Minibinder design against a Bacillales glyoxalase-family protein

The starting design is a 93-residue helical minibinder that lies across several strands and adjoining loops of its target, a glyoxalase/fosfomycin resistance/dioxygenase domain-containing protein from Bacillales. Every structure and binding change described here comes from computational modelling of the interface, and none has been measured.

Target sequence: MSKFNLNTRVASIFIHVQDMDRAVHWYAELFGVPITTQSFEKIYSMKFDNLILLFDAHGSDTFHPSERPLFDIPTDNIDQVVTLLNEKNIDIIGEVERFEDISFLTIKDSEGNLFMVVQE

Starting binder sequence: GESSVAEEAIRALREAYESRGGELSPEEWVSVVREAAEKAESFSVEELRQALKLAYFILKIALFFIPPLSAPAEEIRSGIRSLREALEEKERQ

Predicted complex (target, then binder):
């Protein structure tokens, strides 16, 4: 039977979006990732360093954003992240939490989905 | 003794963090943070730093289970602010 190995590596995280064009541009601008096509379908793959963020616009008529963070992004400097968010007029949800060697914040994306940025 | 108050509170914070939502509800996380905050005046500077670190880890994990602006999340933040104020006061002395 063991014709297939299970790896301990996540290849993709699926992010449900309402507006593919808006979401892809929002993420590309924030993360500085180039957009590789001028035409978007119901699926768009954005390569991050260790996995793919896979945007999924299927069923956008039943879309509702997550009320919980979908993932977290590490940073070495949360203050630089705050500066970037302010420059792009992106609000954090709640407060920037800072204490010693742990800091974190929550971001709402263009679709209303949430993710965290963590400095540990 | 006096250290048993802080040790008990810090142990409760650590147990809440280590459960990672398995055995405790968000309301119980709130309770543990708030109780530590209420006893903060009896903690040493080192105990306050330890309690704060645990409370921030609890908040970080809690935000994956509850909305970030929900009442439980704000109550955890309130307890953290009380602990920070106690630490800042002791560091001024």
């Amino acid at each position: 039977m063991s014709k297939f190995n299970l790896n301990t590596r996540v290849a993709s995280i699926f992010i449900h979006v309402q507006d593919m064009d808006r979401a892809v541009h929002w993420y590309a601008e924030l993360f500085g990732v180039p957009i590789t096509t001028q035409s978007f379908e119901k699926i768009y793959s954005m390569k991050f360093d260790n996995l793919i963020l896979l945007f999924d616009a299927h069923g956008s008529d039943t879309f509702h954003p997550s009320e919980r963070p979908l993932f977290d992004i590490p940073t070495d400097n949360i203050d630089q992240v705050v500066t970037l968010l302010n420059e792009k007029n992106i609000d954090i949800i709640g407060e920037v939490e800072r204490f010693e060697d742990i800091s974190f914040l929550t971001i709402k994306d263009s679709e209303g989905n949430l993710f965290m940025v963590v400095q540990e | 003794g006096e250290s048993s108050v802080a040790e008990e509170a810090i142990r409760a914070l650590r147990e809440a963090y280590e459960s990672r939502g398995g055995e405790l509800s968000p309301e119980e996380w709130v309770s543990v943070v708030r109780e530590a905050a209420e006893k903060a005046e009896s903690f040493s500077v080192e105990e306050l730093r330890q309690a704060l670190k645990l409370a921030y880890f609890i908040l970080k994990i809690a935000l994956f289970f509850i909305p970030p602006l929900s009442a439980p999340a704000e109550e955890i933040r309130s307890g953290i602010r009380s602990l920070r104020e106690a630490l800042e006061e002791k560091e001024r002395q």

Helix 3 of the binder makes most of the contacts. Its L52, Y56, F57, L59, K60, L63 and F64 cover a largely hydrophobic surface that includes target F99, I102, F104, M116 and V118. Binder R49, K53 and K60 pair with the acidic target residues E100, D101 and E120. In the next loop, binder P68 and L69 rest on target I93, while R77 and R84 of helix 4 reach target E97 and the backbone of target R98. Each trial mutates the working design, meaning the best binder so far.

Trial 1. Y56W/F64L changes two aromatics on helix 3. Binder Y56 lies against target E97, F99 and F104, and F64 against target P69, D72 and M116. The modelled interaction gets much weaker, and the starting design is kept. The variant cannot be placed reliably, so its contacts are unknown. Tryptophan may be too bulky for the tyrosine's site, or leucine may cover too little surface.

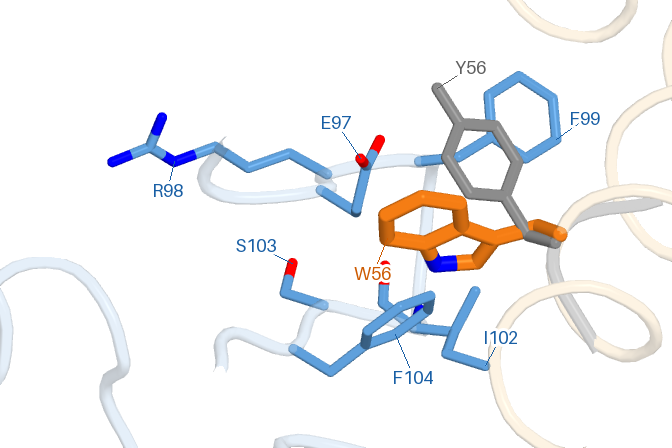
Y56W, overlaid on the earlier design's pose near target E97, F99 and F104, with the old side chain gray, the new one orange and target residues blue. Each close-up shows one of several predicted models, with close polar atoms joined by dashes; some don't hold up in repeat predictions, and the text doesn't count them.

Trial 2. L59F/F64N alters the leucine that touches target E97 and F104, along with the phenylalanine over target P69, D72 and M116. The pair is predicted to be neutral and is not carried forward. F59 keeps the leucine's partners, while N64 only grazes target R68, P69 and M116. Binder L63 picks up target F104, and binder P68 picks up target T106. Either the ring at 64 is dispensable in this design, or the other changes make up for its loss.

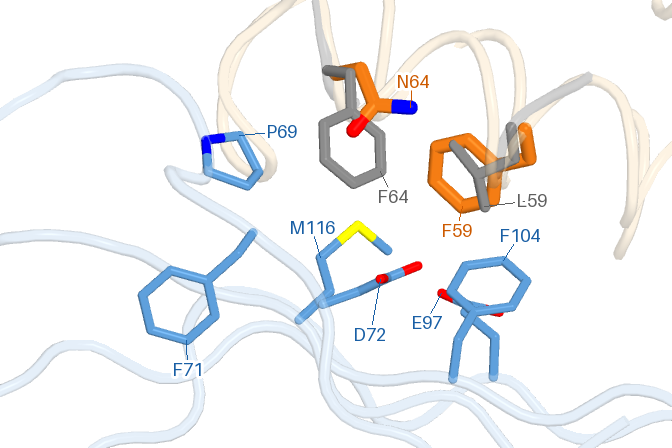
L59F and F64N with target P69, D72, E97, F104 and M116.

Trial 3. In R49P/K60R/I66T, binder R49 starts out touching target F99 and forming a salt bridge with target E100. K60 lies over target F104 and V118 and pairs with E120, and the loop residue I66 brushes target R68. The modelled interaction weakens, leaving the starting design in place. No dependable pose emerges. Proline is a plausible culprit, since it removes the charge and lacks the backbone NH used in helical hydrogen bonding, but it is not tested alone.

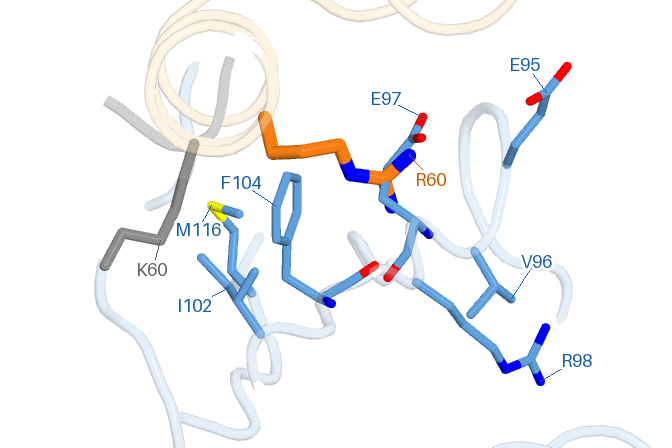
K60R, overlaid on the earlier design's pose, with target E97, I102, F104 and M116.

Trial 4. F57Y/K60Y puts tyrosines on successive turns of helix 3. F57 touches target I102, and K60 spans target F104 and V118 to reach E120. The modelled interaction gets stronger, and this variant becomes the working design. Y57 stays on I102 and hydrogen-bonds to E120, the lysine's former partner. Y60 covers target I102, F104, M116 and V118 and hydrogen-bonds to target D72. Nearby, binder L63 gains target F104, and binder K53 shifts from target F99 toward D101. Tyrosine probably suits this area because its ring buries hydrophobic surface while its hydroxyl reaches the bordering acids, though the two mutations share the credit.

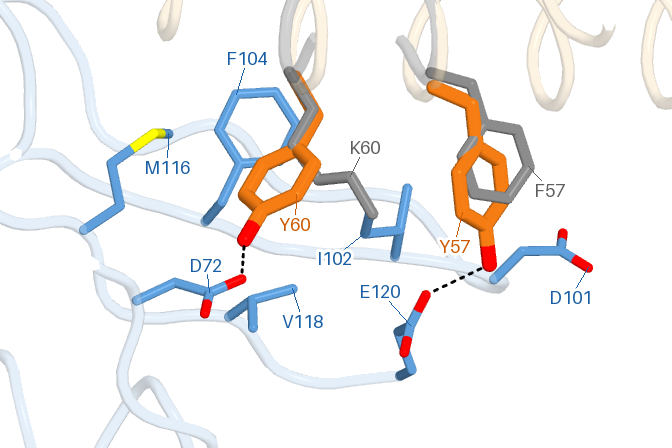
F57Y and K60Y with target D72, I102, F104, M116, V118 and E120.

Trial 5. Y57I/P68V/R77H spans helix 3, the loop and helix 4. Y57 contacts target I102 and E120, binder P68 sits on target I93 and L114, and R77 touches target E95 and forms a salt bridge with E97. The combination is predicted to be strongly deleterious and is dropped. Its pose is too uncertain to read. Isoleucine cannot keep the hydrogen bond, histidine is shorter than arginine and mostly uncharged, and valine may loosen the loop, so any of them could contribute.

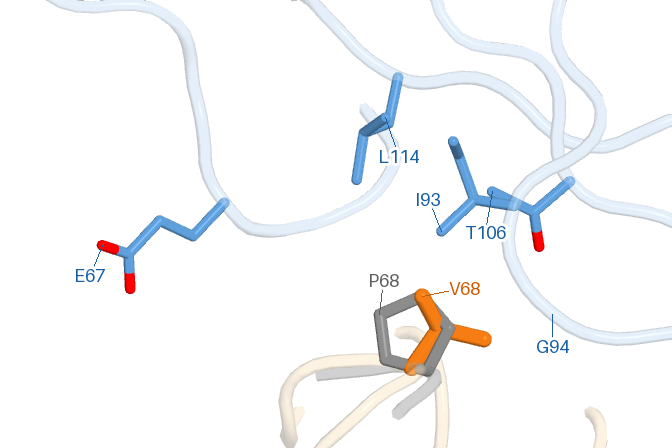
P68V with target I93, G94, T106 and L114.

Trial 6. Y56W/Y60K enlarges the residue lying on target E97, F99 and F104, and restores lysine where Y60 covers the patch around target V118 and bonds to D72. The result is a much weaker modelled interaction, so the working design stands. The model finds no trustworthy placement. Reverting position 60 probably costs something, but the starting design has a defined pose with lysine there. That casts suspicion on Y56W, which also appears in trial 1.

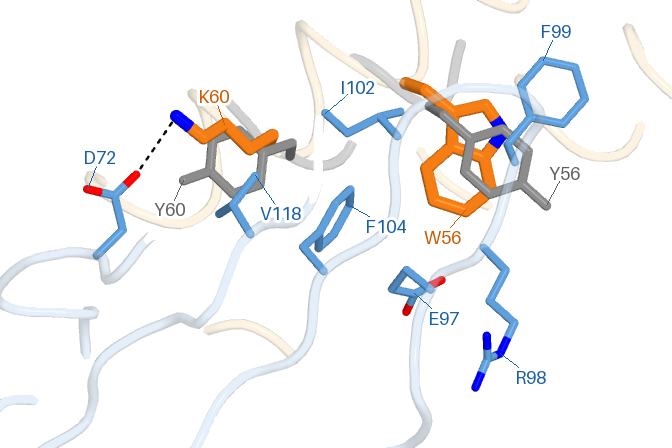
Y56W and Y60K with target D72, E97, F99, F104 and V118.

Trial 7. L52A/L63F/R77V changes the leucine on target F99, the leucine on target F104 and M116, and the arginine paired with target E97. Predicted binding falls sharply, and the mutations are discarded. With no clear pose, the cause remains open. Alanine offers F99 less surface, phenylalanine may crowd position 63, and valine cannot form a salt bridge.

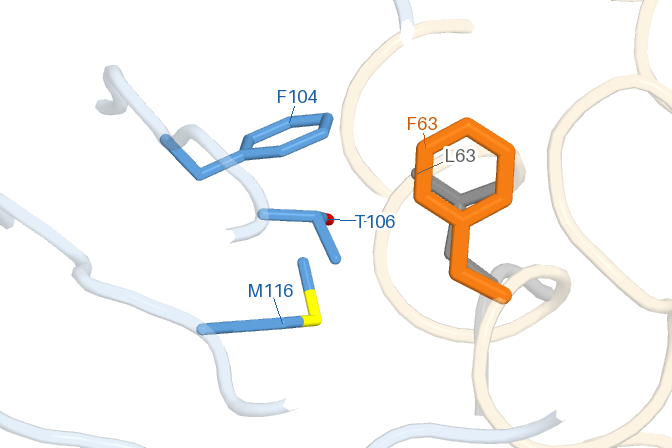
L63F with target F104, T106 and M116.

Trial 8. Y57R/F64W/L69E acts on Y57, which contacts target I102 and E120, on F64, now over target P69 and M116, and on binder L69, next to target I93. This set is predicted to be beneficial and gives the new working design. R57 still lies along I102 and forms a salt bridge with target D101, as binder K53 gives up that pairing and returns to target F99. W64 extends its footprint to target F71 and D72. E69 remains against I93, and binder P68 trades target L114 for T106. The gain may come from the broader ring and from arginine's fit to a site that is both greasy and acidic, but no mutation is isolated.

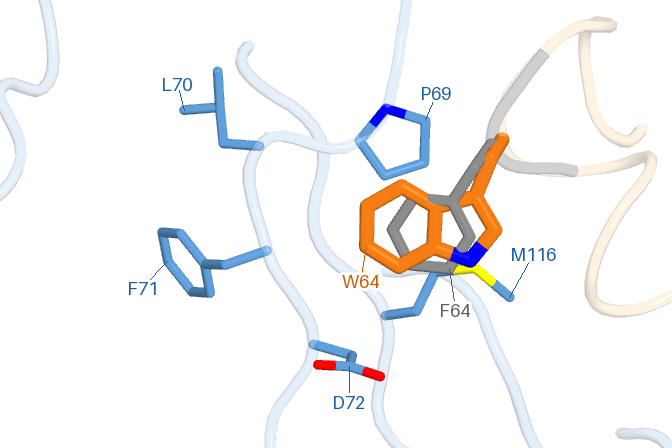
F64W with target P69, F71, D72 and M116.

Trial 9. L52M/K53V/L59R involves L52 on target F99, K53 on target F99 and D101, and L59 on target E97 and F104. The modelled interaction becomes far weaker, and the working design is unchanged. M52 keeps F99, V53 touches F99 and target E100, and R59 keeps the leucine's partners while adding a salt bridge to E97. Elsewhere, some contacts appear and others go, including binder L63 on F104. The contacts do not explain so large a loss. Possibly a charge beside F104 is costly, or the acidic loop favors lysine at 53.

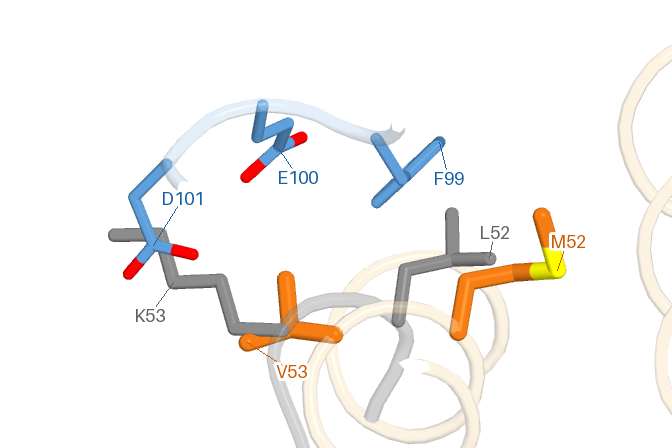
L52M and K53V with target F99, E100 and D101.

Trial 10. L54R/W64P/R81F changes two binder residues with no steady target contact, L54 and R81, together with W64, which covers target P69, F71, D72 and M116. These mutations are predicted to be highly deleterious and are set aside. The binder has no well-defined position on the target. Proline removes the large ring and may distort the end of helix 3, while the other two mutations could disturb the binder's own fold.

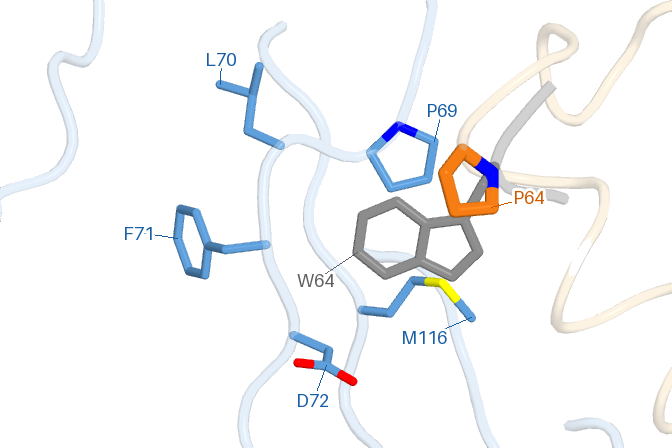
W64P with target P69, F71, D72 and M116.

Trial 11. L52I/Y56W alters neighbors around target F99. L52 touches that ring, and Y56 lies against target E97, R98, F99 and F104. Again the modelled interaction is much weaker, and the working design is retained. The pose is unresolved. Y56W has now accompanied a large loss with three different partner mutations, which suggests that tryptophan fits poorly here. Isoleucine, being branched near the backbone, could add a cost of its own.

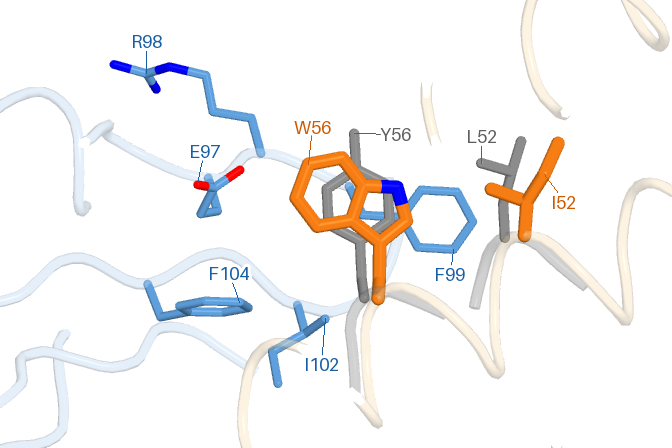
L52I and Y56W with target E97, R98, F99 and F104.

Trial 12. E23F/Y60F/W64F introduces three phenylalanines. Binder E23 is a loop residue without steady target contact, Y60 covers the hydrophobic patch and bonds to target D72, and W64 reaches target P69, F71, D72 and M116. The change is predicted to be deleterious and is not kept. F23 makes no steady contact either. F60 loses the hydrogen bond and target I102, and F64 retains only P69 and M116. Neither ring now engages D72, which, along with the reduced coverage, probably accounts for the loss.

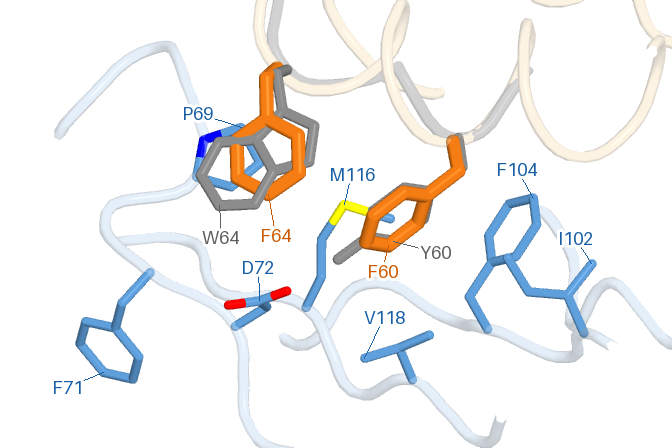
Y60F and W64F with target P69, F71, D72, I102, F104 and M116.

Trial 13. R49E/Y60I reverses the charge that pairs with target E100 and replaces the tyrosine lying over target I102, F104, M116 and V118. The modelled interaction weakens greatly, so neither mutation is adopted. The complex is not predicted with confidence. Glutamate would be expected to repel E100, and isoleucine has neither the ring's reach nor a group that can bond to target D72.

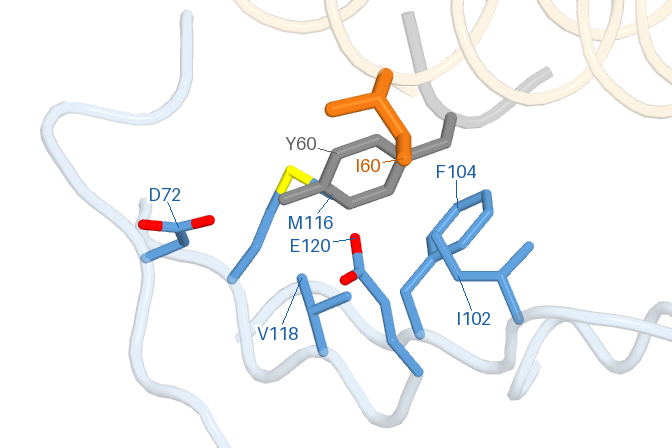
Y60I with target D72, I102, F104, M116 and V118.

Trial 14. Y60D/E74K changes that same tyrosine and binder E74, a helix 4 residue close to the like-charged target E95. Together they are predicted to be severely deleterious, and the working design stays. D60 touches only target I102 and F104, losing M116, V118 and the bond to D72. K74 finds no steady partner. A short acid on a hydrophobic patch flanked by acids is the likely problem, and it could mask any benefit from relieving the repulsion at 74.

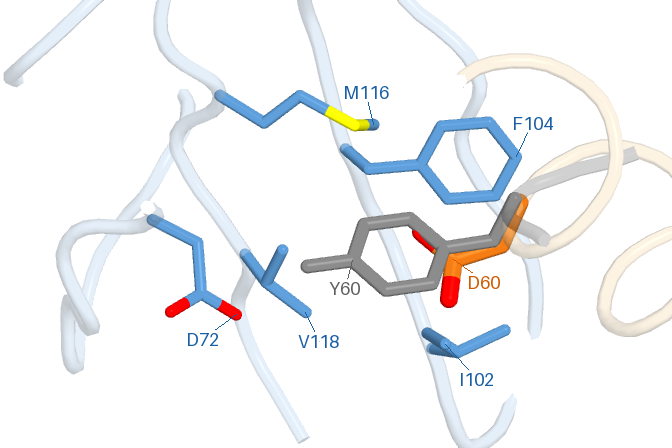
Y60D with target D72, I102, F104, M116 and V118.

Trial 15. Y60W/W64H changes both binder rings near target D72. Y60 hydrogen-bonds to it from the hydrophobic patch, and W64 touches it along with target P69, F71 and M116. A stronger modelled interaction results, and the variant takes over as the working design. W60 covers target I102, F104, M116 and V118 and also touches D72. H64 gives up P69 and F71 but keeps M116 and supplies the hydrogen bond to D72. Binder R57 adds a salt bridge to target E120 and a hydrogen bond to the backbone of target D101. The mutations seem complementary, with the larger ring filling the patch and histidine taking on the polar role.

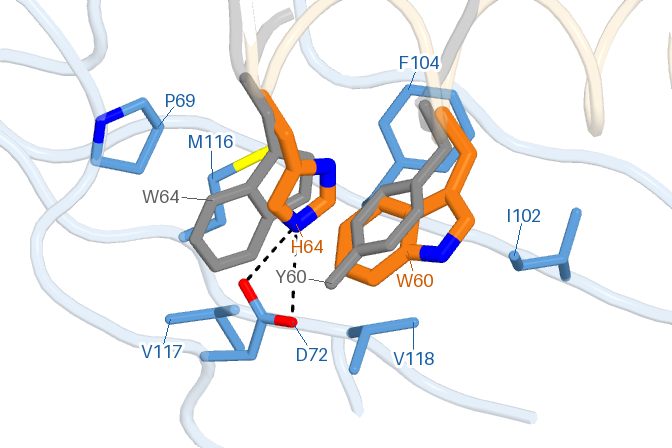
Y60W and W64H with target D72, I102, F104, M116 and V118.

Trial 16. Y56K/W60M replaces Y56, on target E97, F99 and F104, and W60, on the adjoining patch, with flexible chains. The prediction is a far weaker interaction, and the pair is dropped. No reliable pose is available to inspect. Both rings border F104, so removing them together probably strips much of the interface's hydrophobic center.

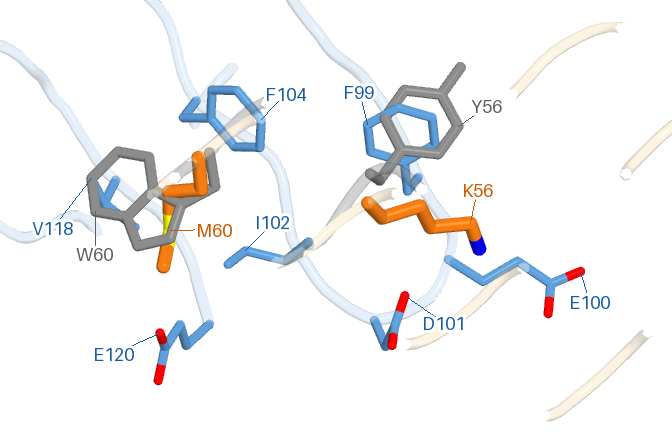
Y56K and W60M with target F99, I102, F104 and V118.

Trial 17. W60F/H64F changes the tryptophan that spans the patch out to target D72 and the histidine that hydrogen-bonds to that aspartate. This is predicted to be strongly deleterious, so the working design holds. F60 keeps the hydrophobic partners but loses D72. F64 touches target P69, D72 and M116 but cannot donate the hydrogen bond. Binder R57 also loses its links to target E120 and the D101 backbone. As in trial 12, two phenylalanines appear to be too little for a site that includes an acid needing a polar partner.

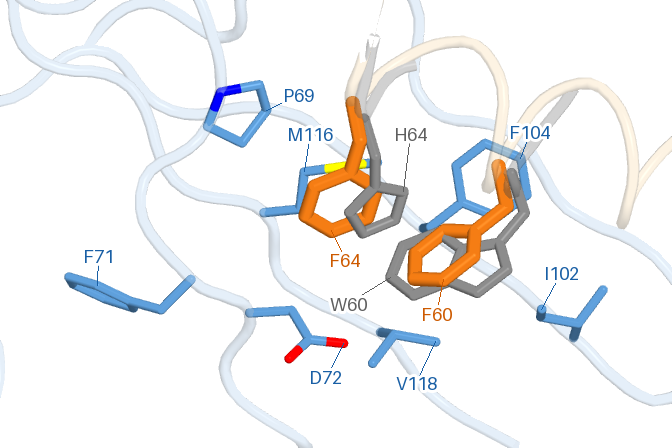
W60F and H64F with target P69, D72, I102, F104, M116 and V118.

Trial 18. R49Y/L59V replaces the arginine paired with target E100 and the leucine on target E97 and F104. The modelled interaction gets much weaker, and the mutations are not kept. The variant's placement is uncertain. Tyrosine gives up the salt bridge, while valine is shorter than leucine and less favorable in a helix, so either could be responsible.

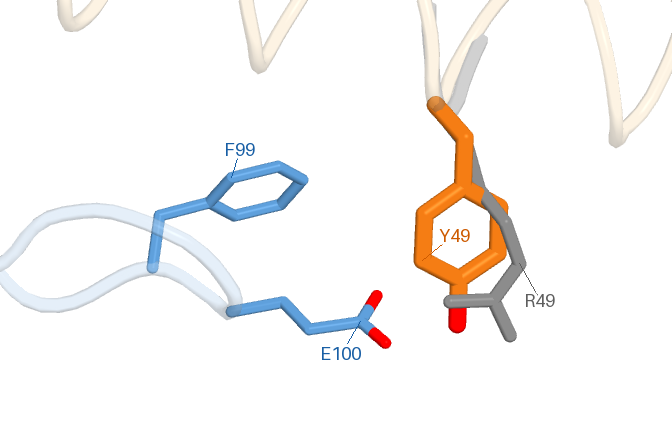
R49Y with target F99 and E100.

The best design overall is the one from trial 15. It differs from the start by F57R/K60W/F64H/L69E, its interface is predicted with confidence, and its modelled interaction is much stronger than the starting design's.

Final binder sequence: GESSVAEEAIRALREAYESRGGELSPEEWVSVVREAAEKAESFSVEELRQALKLAYRILWIALHFIPPESAPAEEIRSGIRSLREALEEKERQ

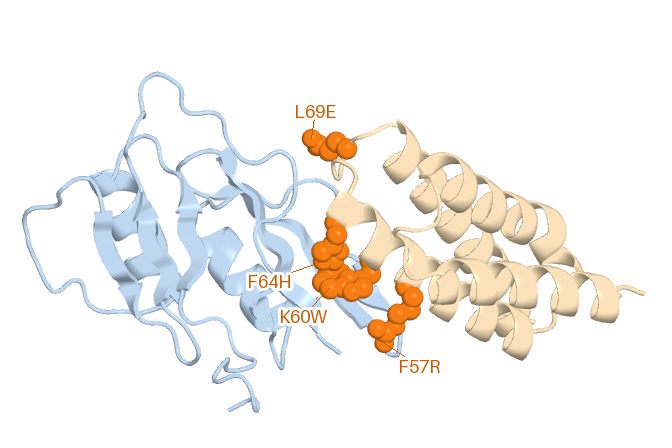
The whole final complex, with the target pale blue, the binder pale orange and the side chains that differ from the start as orange spheres.

For this target, the predictions favor a helix that lays aromatic rings on the hydrophobic strands and offers polar partners to the surrounding acids. Binder position 60, over target I102, F104, M116 and V118, does best with tryptophan or tyrosine. A hydrogen bond to target D72 accompanies every improvement, coming either from Y60 paired with F64 or W64, or from H64 paired with W60. Position 56 favors tyrosine against target F99 and F104, supported by leucines at 52, 59 and 63. Arginine at 57 can lie along target I102 and reach D101 and E120, while R49 and R77 pair with target E100 and E97. Binder position 69 appears to tolerate glutamate.

The predictions disfavor tryptophan at 56, acidic or aliphatic side chains at 60, phenylalanine at both 60 and 64, proline in helix 3, and loss of the arginines at 49 and 77. Every trial combines mutations, so these preferences are inferences, best supported at the repeatedly varied positions 56, 60 and 64.